Design review of an antibody Fv against a Gemmatimonadales acyl carrier protein

The starting design was an antibody Fv modelled against the acyl carrier protein of a Gemmatimonadales bacterium, lying across two helices and an adjoining loop.

Target sequence: MGDESRISSRVRQLLAQVLDVPPDSIGPGFSADSTGGWTSLNHLMLVSQLESEFEVVFSNQEIGELTSFTAIIEALGRRLDAGT

Starting design: VH: QVQLQQSDAELVKPGASVKISCKASGYINPRHWFHWVKQKPEQGLEWIGYIFLLFGLTKYNEKFKGKATLTADKSSSTAYMQLNSLTSEDSAVYFCKMTPYSYWGQGTTLTVSS VL: DIVMTQSQKFMSTSLGNRVSVTCKASQNVYINLAWFQQKPGQSPKTLIYSASRRHSGVPDRFTGSGSGTDFTLTINNVQSEDLAEYFCQQNLGLTLTFGGGTKLEIK

Numbering runs sequentially along each chain. Binder residues are marked VH or VL, and unmarked residues belong to the target.

The first two VH loops covered the target helix from L41 to S52, with VH F52, VH F55 and VH L57 around M45 and VH R31 in a salt bridge with E51. The third VH loop followed the target into its loop at E55 to V57. VL met E53 and F54, rested against the first helix from R6 to Q13, and reached the C-terminal end. All structures and outcomes here came from computation, with interfaces scored and nothing measured experimentally. Each variant was built from, and compared with, the best design up to that point, called the parent.

Variant 1. The swaps were VH F52L and VL G93N, and predicted affinity rose. VL N93 kept the backbone hydrogen bond to E53 that glycine had made, and its new amide bonded to R10 and Q17. VH L52 covered M45 and S48 as the phenylalanine had, although VH lost some contact with L44 and V57 elsewhere. The added polar bonds were a plausible source of the gain, but neither swap was tested alone. This variant became the parent.

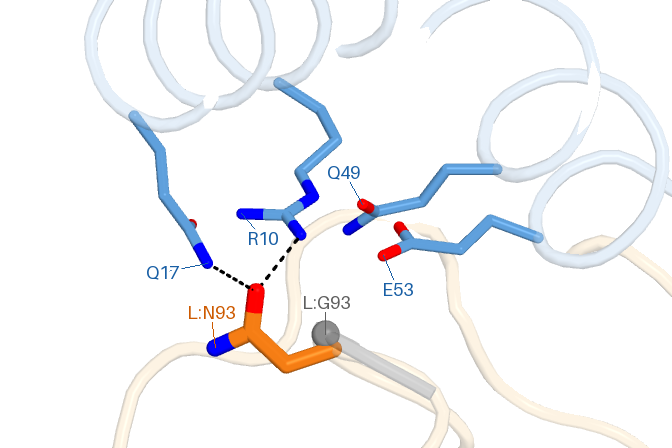
VL G93N near R10, Q17, Q49 and E53, with the old side chain gray, the new one orange and target residues blue. The close-ups each come from a single predicted structure, whose polar contacts are dashed; the text goes by what most predictions agree on, which may be fewer bonds.

Variant 2. With VH W33Y and VH T99S, predicted affinity stayed about the same. The tyrosine still lay against S48 and S52 but lacked the tryptophan's reach to M45 and Q49 and its hydrogen bond to the S48 backbone. VH S99 only grazed S52, to which the threonine had been hydrogen-bonded. The contacts did not explain why these losses cost so little. The parent was kept.

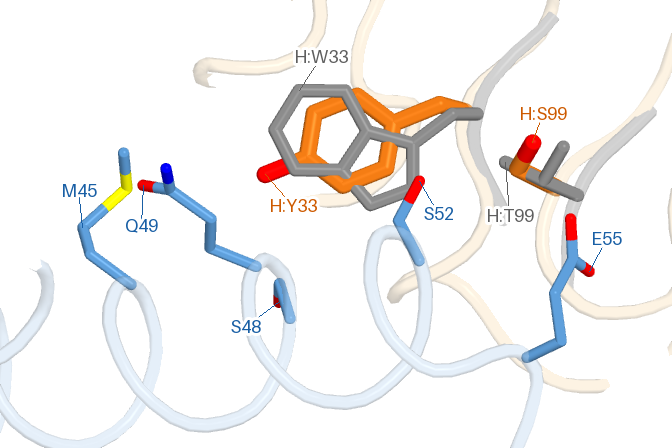
VH W33Y and VH T99S beside M45, S48, Q49, S52 and E55.

Variant 3. Combining VL S50T with VL L94F gave a design that was inferior by the score. Both side chains actually gained contact: the threonine settled against F54 and E55, and the phenylalanine added L14 to the leucine's Q49, S52 and E53. Elsewhere, VH T99 eased away from S52, VH S102 lost its backbone bond to E55, and VL Y30 left S9. The extra bulk may have unsettled these neighbours, and both swaps were dropped.

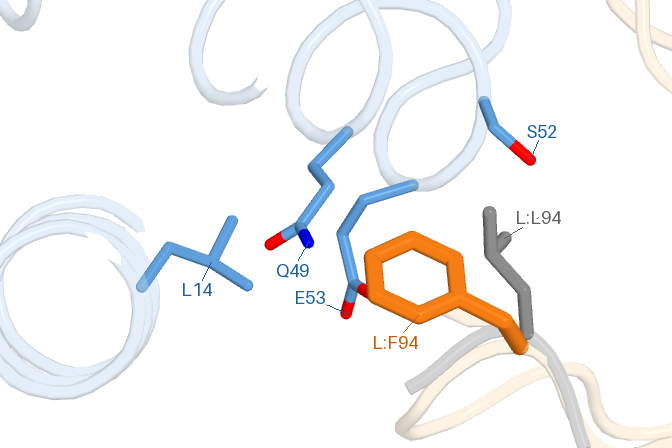
VL L94F with L14, Q49, S52 and E53.

Variant 4. VL Y49K and VL R54K made the Fv far less likely to bind, by the model. In the parent, the framework residue VL Y49 lay against E55 and T84 and bonded to the T84 backbone, while VL R54 only brushed T84. The variant could not be placed reliably on the target, so its contacts were unknown. Loss of the aromatic ring seemed the likelier cause, given how little the arginine had touched. The parent stood.

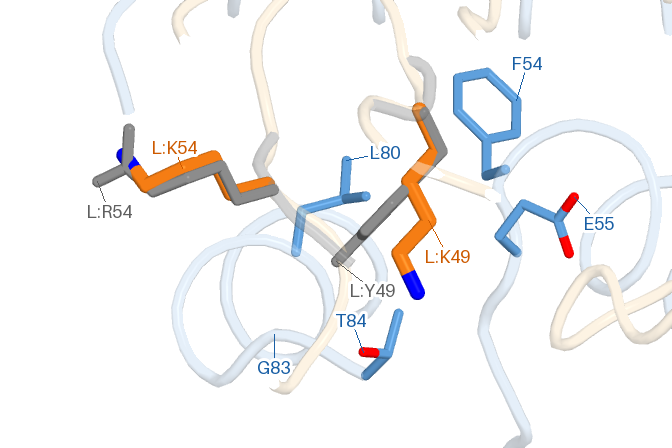
VL Y49K and VL R54K, laid onto the parent's pose, near F54, E55, L80, G83 and T84.

Variant 5. After VL Y30S and VL H55L, predicted affinity fell. VL Y30 had stretched along S9, R10 and Q13 and hydrogen-bonded to Q13, whereas the short serine merely skimmed R6. Next door, VL I31 lost F54. VL position 55 had little contact before the swap and none that persisted after it, so the uncovered first helix probably mattered more. Neither swap was retained.

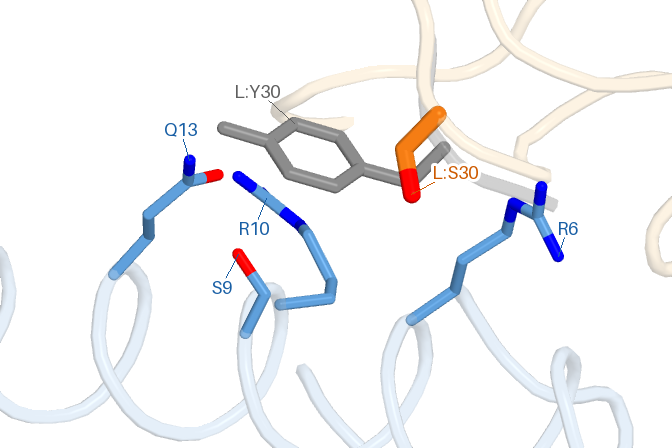
VL Y30S alongside R6, S9, R10 and Q13.

Variant 6. The glycine swaps VL R53G and VL L94G were together expected to reduce affinity. Removing the arginine took away a salt bridge with D3 and both packing and a hydrogen bond at L80. Removing the leucine uncovered Q49 and S52 and left only faint contact with E53. A new bond from VL S50 to the F54 backbone apparently did not compensate, and the parent remained.

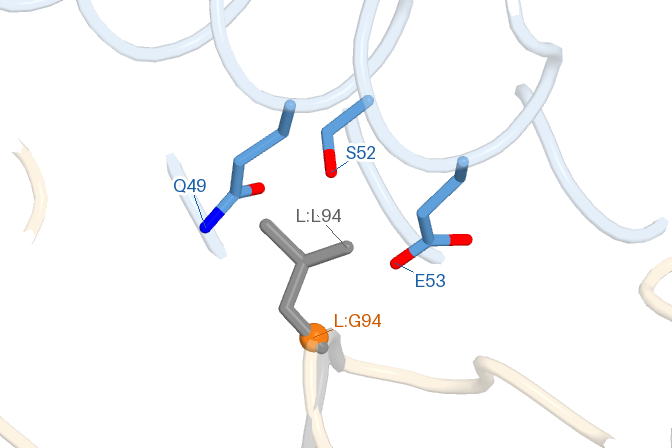
VL L94G facing Q49, S52 and E53.

Variant 7. VH Y101L was paired with VL L92V, and the result was superior by the score. VH L101 preserved the backbone bond to E55 and the contact with V57, while giving up the ring's packing against E55, V56 and T84. VL V92 drew back from R10. The gain recorded elsewhere was a bond from VL S50 to the F54 backbone, which had also appeared in variant 6, so the contacts offered no clear explanation. Both swaps were carried forward.

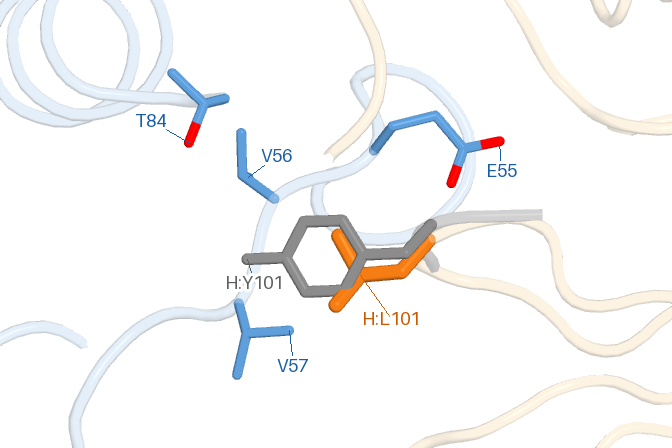
VH Y101L next to E55, V56, V57 and T84.

Variant 8. With VH R31K and VL R53I, predicted affinity decreased. The lysine maintained the salt bridge to E51, though its packing shifted from E51 toward V47. The isoleucine made nonpolar contact with L80 and G83 but could not replace the salt bridges that VL R53 formed with D3 and D81 in this parent. Losing a positive charge beside those acids was a reasonable explanation, though the lysine may have contributed. The parent was unchanged.

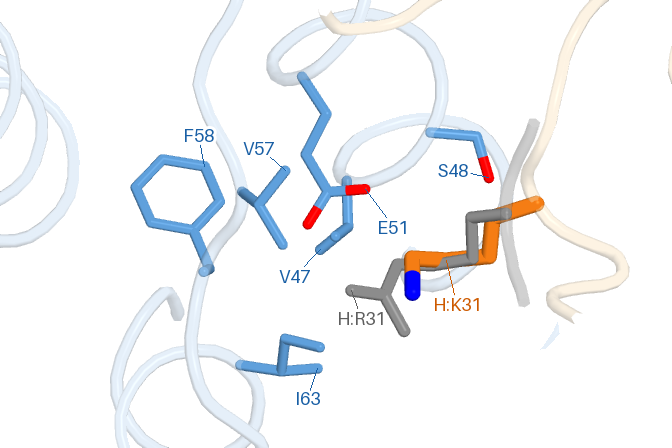
VH R31K among V47, S48, E51, V57, F58 and I63.

Variant 9. VH W33H and VL V92I made the design more likely to bind, by the model. The histidine covered less of the helix than tryptophan, but stayed against S48 and S52 and exchanged a hydrogen bond to the S48 backbone for one to S52. The longer VL I92 regained contact with R10. Nearby, VH P100 picked up V56, VL N91 closed on E53, and VL L94 reached Q49, suggesting a snugger overall fit. The pair went into the new parent.

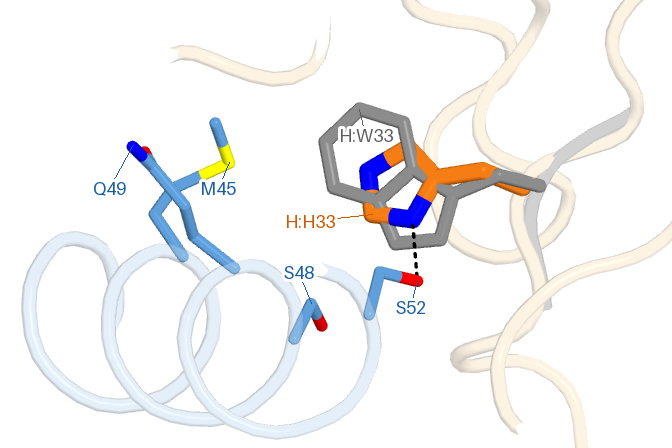
VH W33H against M45, S48, Q49 and S52.

Variant 10. When VH T99S and VH S102D were introduced, predicted affinity fell sharply. VH S102 had held E55 through both backbone and side chain, and the aspartate instead put a negative charge beside that glutamate. VH S99 still touched S52 but no longer bonded to it, and VH R31 lost its bond to the F58 backbone. Because VH T99S had been tolerated in variant 2, albeit among different neighbours, charge repulsion was the stronger suspect. Both swaps were discarded.

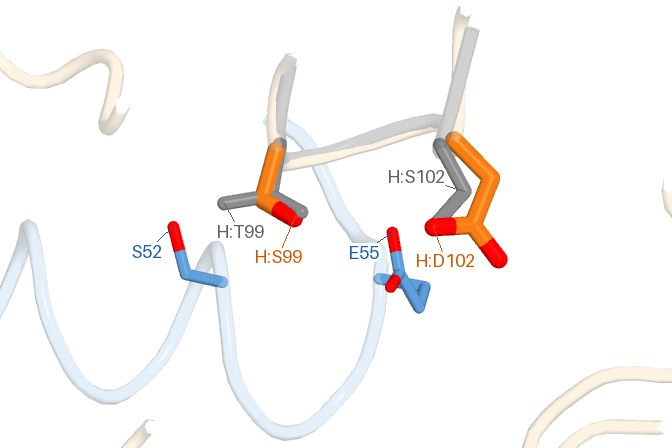
VH T99S and VH S102D with S52 and E55.

Variant 11. The design carrying VL Y30R and VL N91G was far inferior by the score. The arginine bonded to S9 but did not reproduce the tyrosine's broad contact with the first helix, where R10 already carried a positive charge. The glycine gave up the asparagine's bonds to the S52 and E53 backbone, and VL I31 came away from I7 and F54. Either swap could have driven the loss, and the parent was kept.

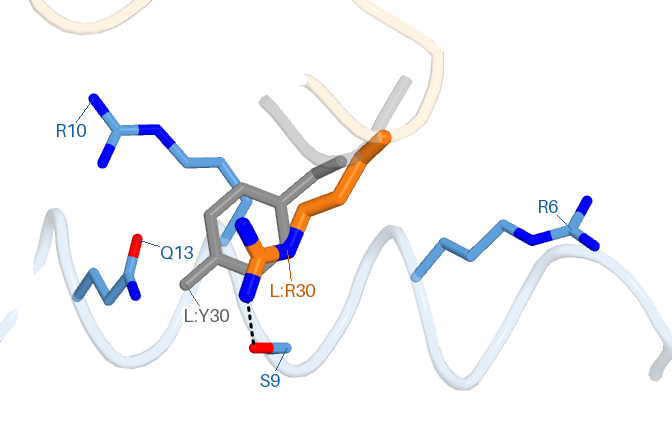
VL Y30R near R6, S9, R10 and Q13.

Variant 12. VH T99G together with VL Y30M was expected to reduce affinity greatly. Glycine left S52 with scarcely any contact from that position, and methionine retained R10 but not S9 or Q13. VH H33, VH L52 and VH P100 also lost contact with S52, S48 and V57, respectively. Weakening the hold on both helices at once may have accounted for the size of the drop. Neither swap went forward.

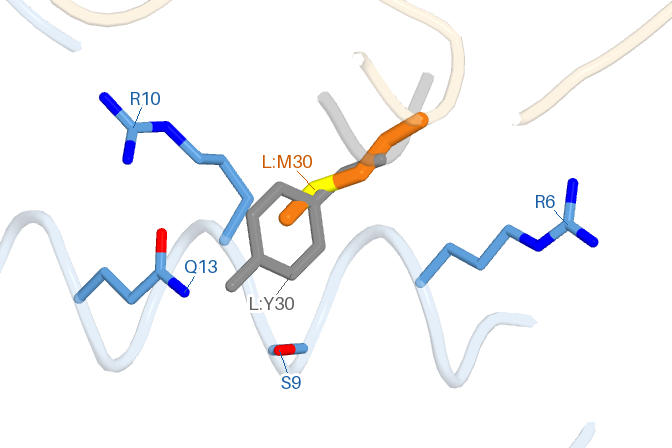
VL Y30M beside R6, S9, R10 and Q13.

Variant 13. Following VL N32A and VL L94N, predicted affinity decreased. Alanine touched E53 but had no amide to hydrogen-bond with it. VL N94 bonded to S52 in place of the leucine's packing across Q49, S52 and E53, while VH H33 lost its own bond to S52. The new polar contact seemed a poor trade for those removed, and the parent stayed in place.

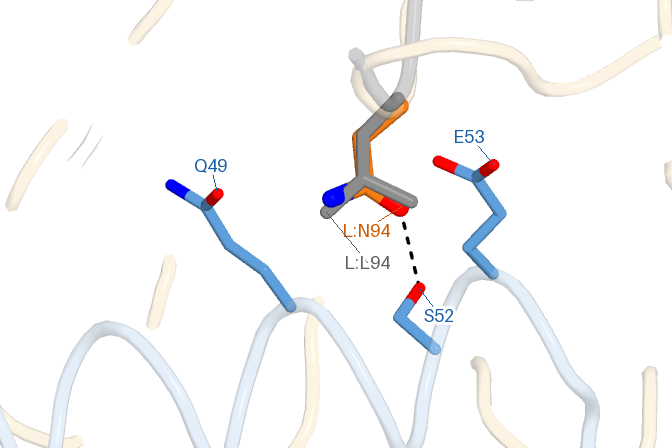
VL L94N next to Q49, S52 and E53.

Variant 14. With VH S102Y and VL N91K, the Fv was much less likely to bind, by the model. The lysine formed a salt bridge with E55 and kept a bond to the S52 backbone. The tyrosine, however, found no lasting contact, so the serine's hydrogen bonds to E55 vanished, and VH R31 also let go of the F58 backbone. As in variant 10, this pointed to a need for a small hydrogen-bonding residue at VH 102, though the lysine could have shared the blame. The swaps were set aside.

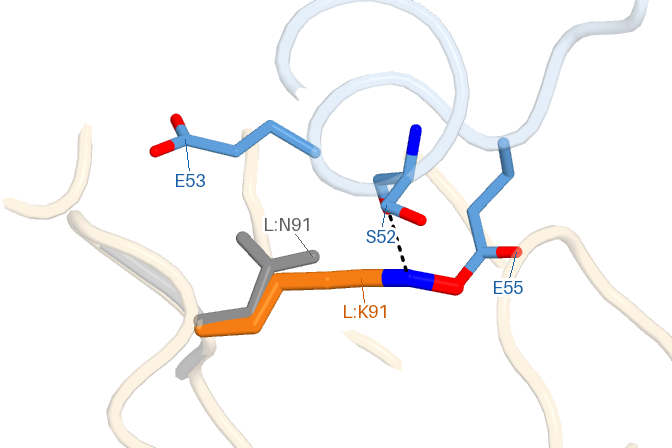
VL N91K with S52, E53 and E55.

Variant 15. VH L57I and VL N91M left the design roughly level with the parent by the score. Isoleucine met M45 just as leucine had. Methionine made only glancing contact and lost the asparagine's bonds to the target backbone, while VL L94 gained a backbone bond to E53 that may have offset this. The bonds from VL N91 therefore appeared dispensable, but the parent was not replaced.

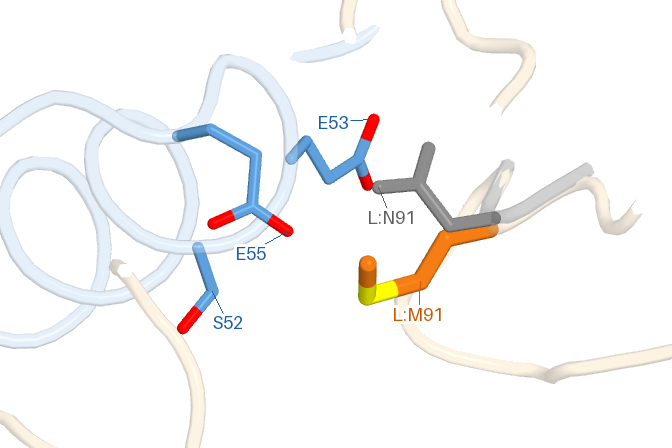
VL N91M facing S52, E53 and E55.

Variant 16. After VH L54V and VL Y49F, predicted affinity was essentially unchanged. VH position 54 was marginal to the interface with either side chain. VL F49 stayed against E55 without the tyrosine's bond to the T84 backbone, which suggested, alongside variant 4, that the ring mattered more than its hydroxyl. VL R53 traded its D3 salt bridge for a bond to the F54 backbone, and VH R31 exchanged its F58 bond for contact with L44 and S48. The parent was retained.

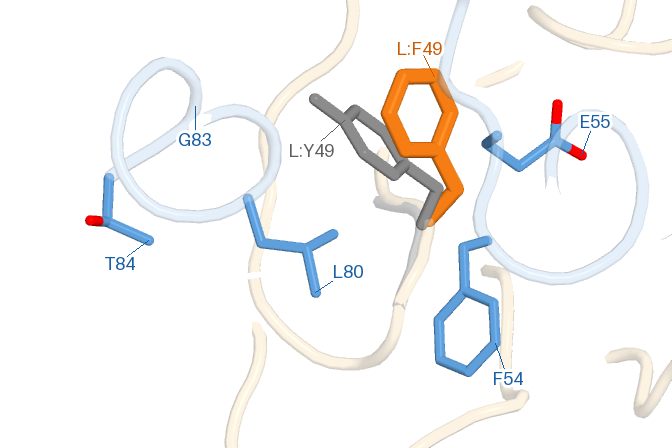
VL Y49F near F54, E55, L80, G83 and T84.

The best design overall was variant 9, which differed from the start by VH W33H, VH F52L, VH Y101L, VL L92I and VL G93N. Its predicted affinity was far higher than that of the starting design, and its interface was modelled with confidence.

Final design: VH: QVQLQQSDAELVKPGASVKISCKASGYINPRHHFHWVKQKPEQGLEWIGYILLLFGLTKYNEKFKGKATLTADKSSSTAYMQLNSLTSEDSAVYFCKMTPLSYWGQGTTLTVSS VL: DIVMTQSQKFMSTSLGNRVSVTCKASQNVYINLAWFQQKPGQSPKTLIYSASRRHSGVPDRFTGSGSGTDFTLTINNVQSEDLAEYFCQQNINLTLTFGGGTKLEIK

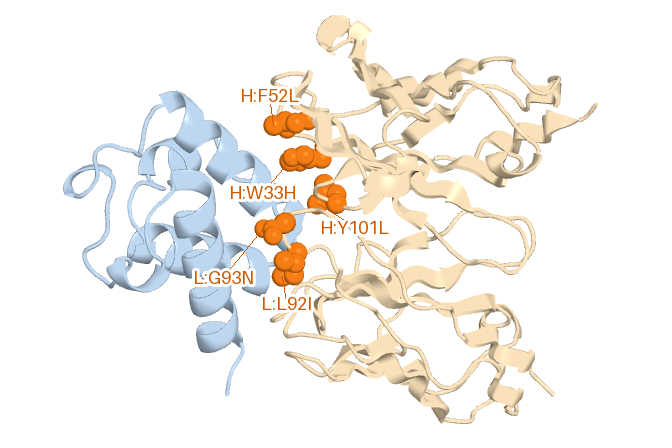
The whole final complex, with the target pale blue, the binder pale orange and side chains that differ from the start as orange spheres.

Since every swap was tested with a partner, preferences at single positions remained inferences. At the centre of the site, the predictions favored compact hydrogen-bonding side chains: VH H33 and VH T99 at S52, VL N32 at E53, and especially VH S102 at E55, with VL N93 linking E53 to R10. Around these, they favored nonpolar cover from VH L52, VH F55 and VH L57 over M45, VH P100 and VH L101 at V57, VL I92 at R10, and a medium-sized VL L94 across Q49 to E53. Toward the edges, they favored tyrosine at VL 30 along the first helix, an aromatic ring at VL 49, and arginines at VH 31 and VL 53 facing the acids E51 and D3.

There was some latitude at VH 54, VH 57 and VL 91, although glycine and lysine at VL 91 both appeared in variants with large predicted losses. The changes to avoid, by the model, were an acidic or bulky residue at VH 102, loss of the ring at VL 30 or VL 49, loss of the charge at VL 53, a bulkier or polar residue at VL 94, and glycine in place of a side chain that contacted the target.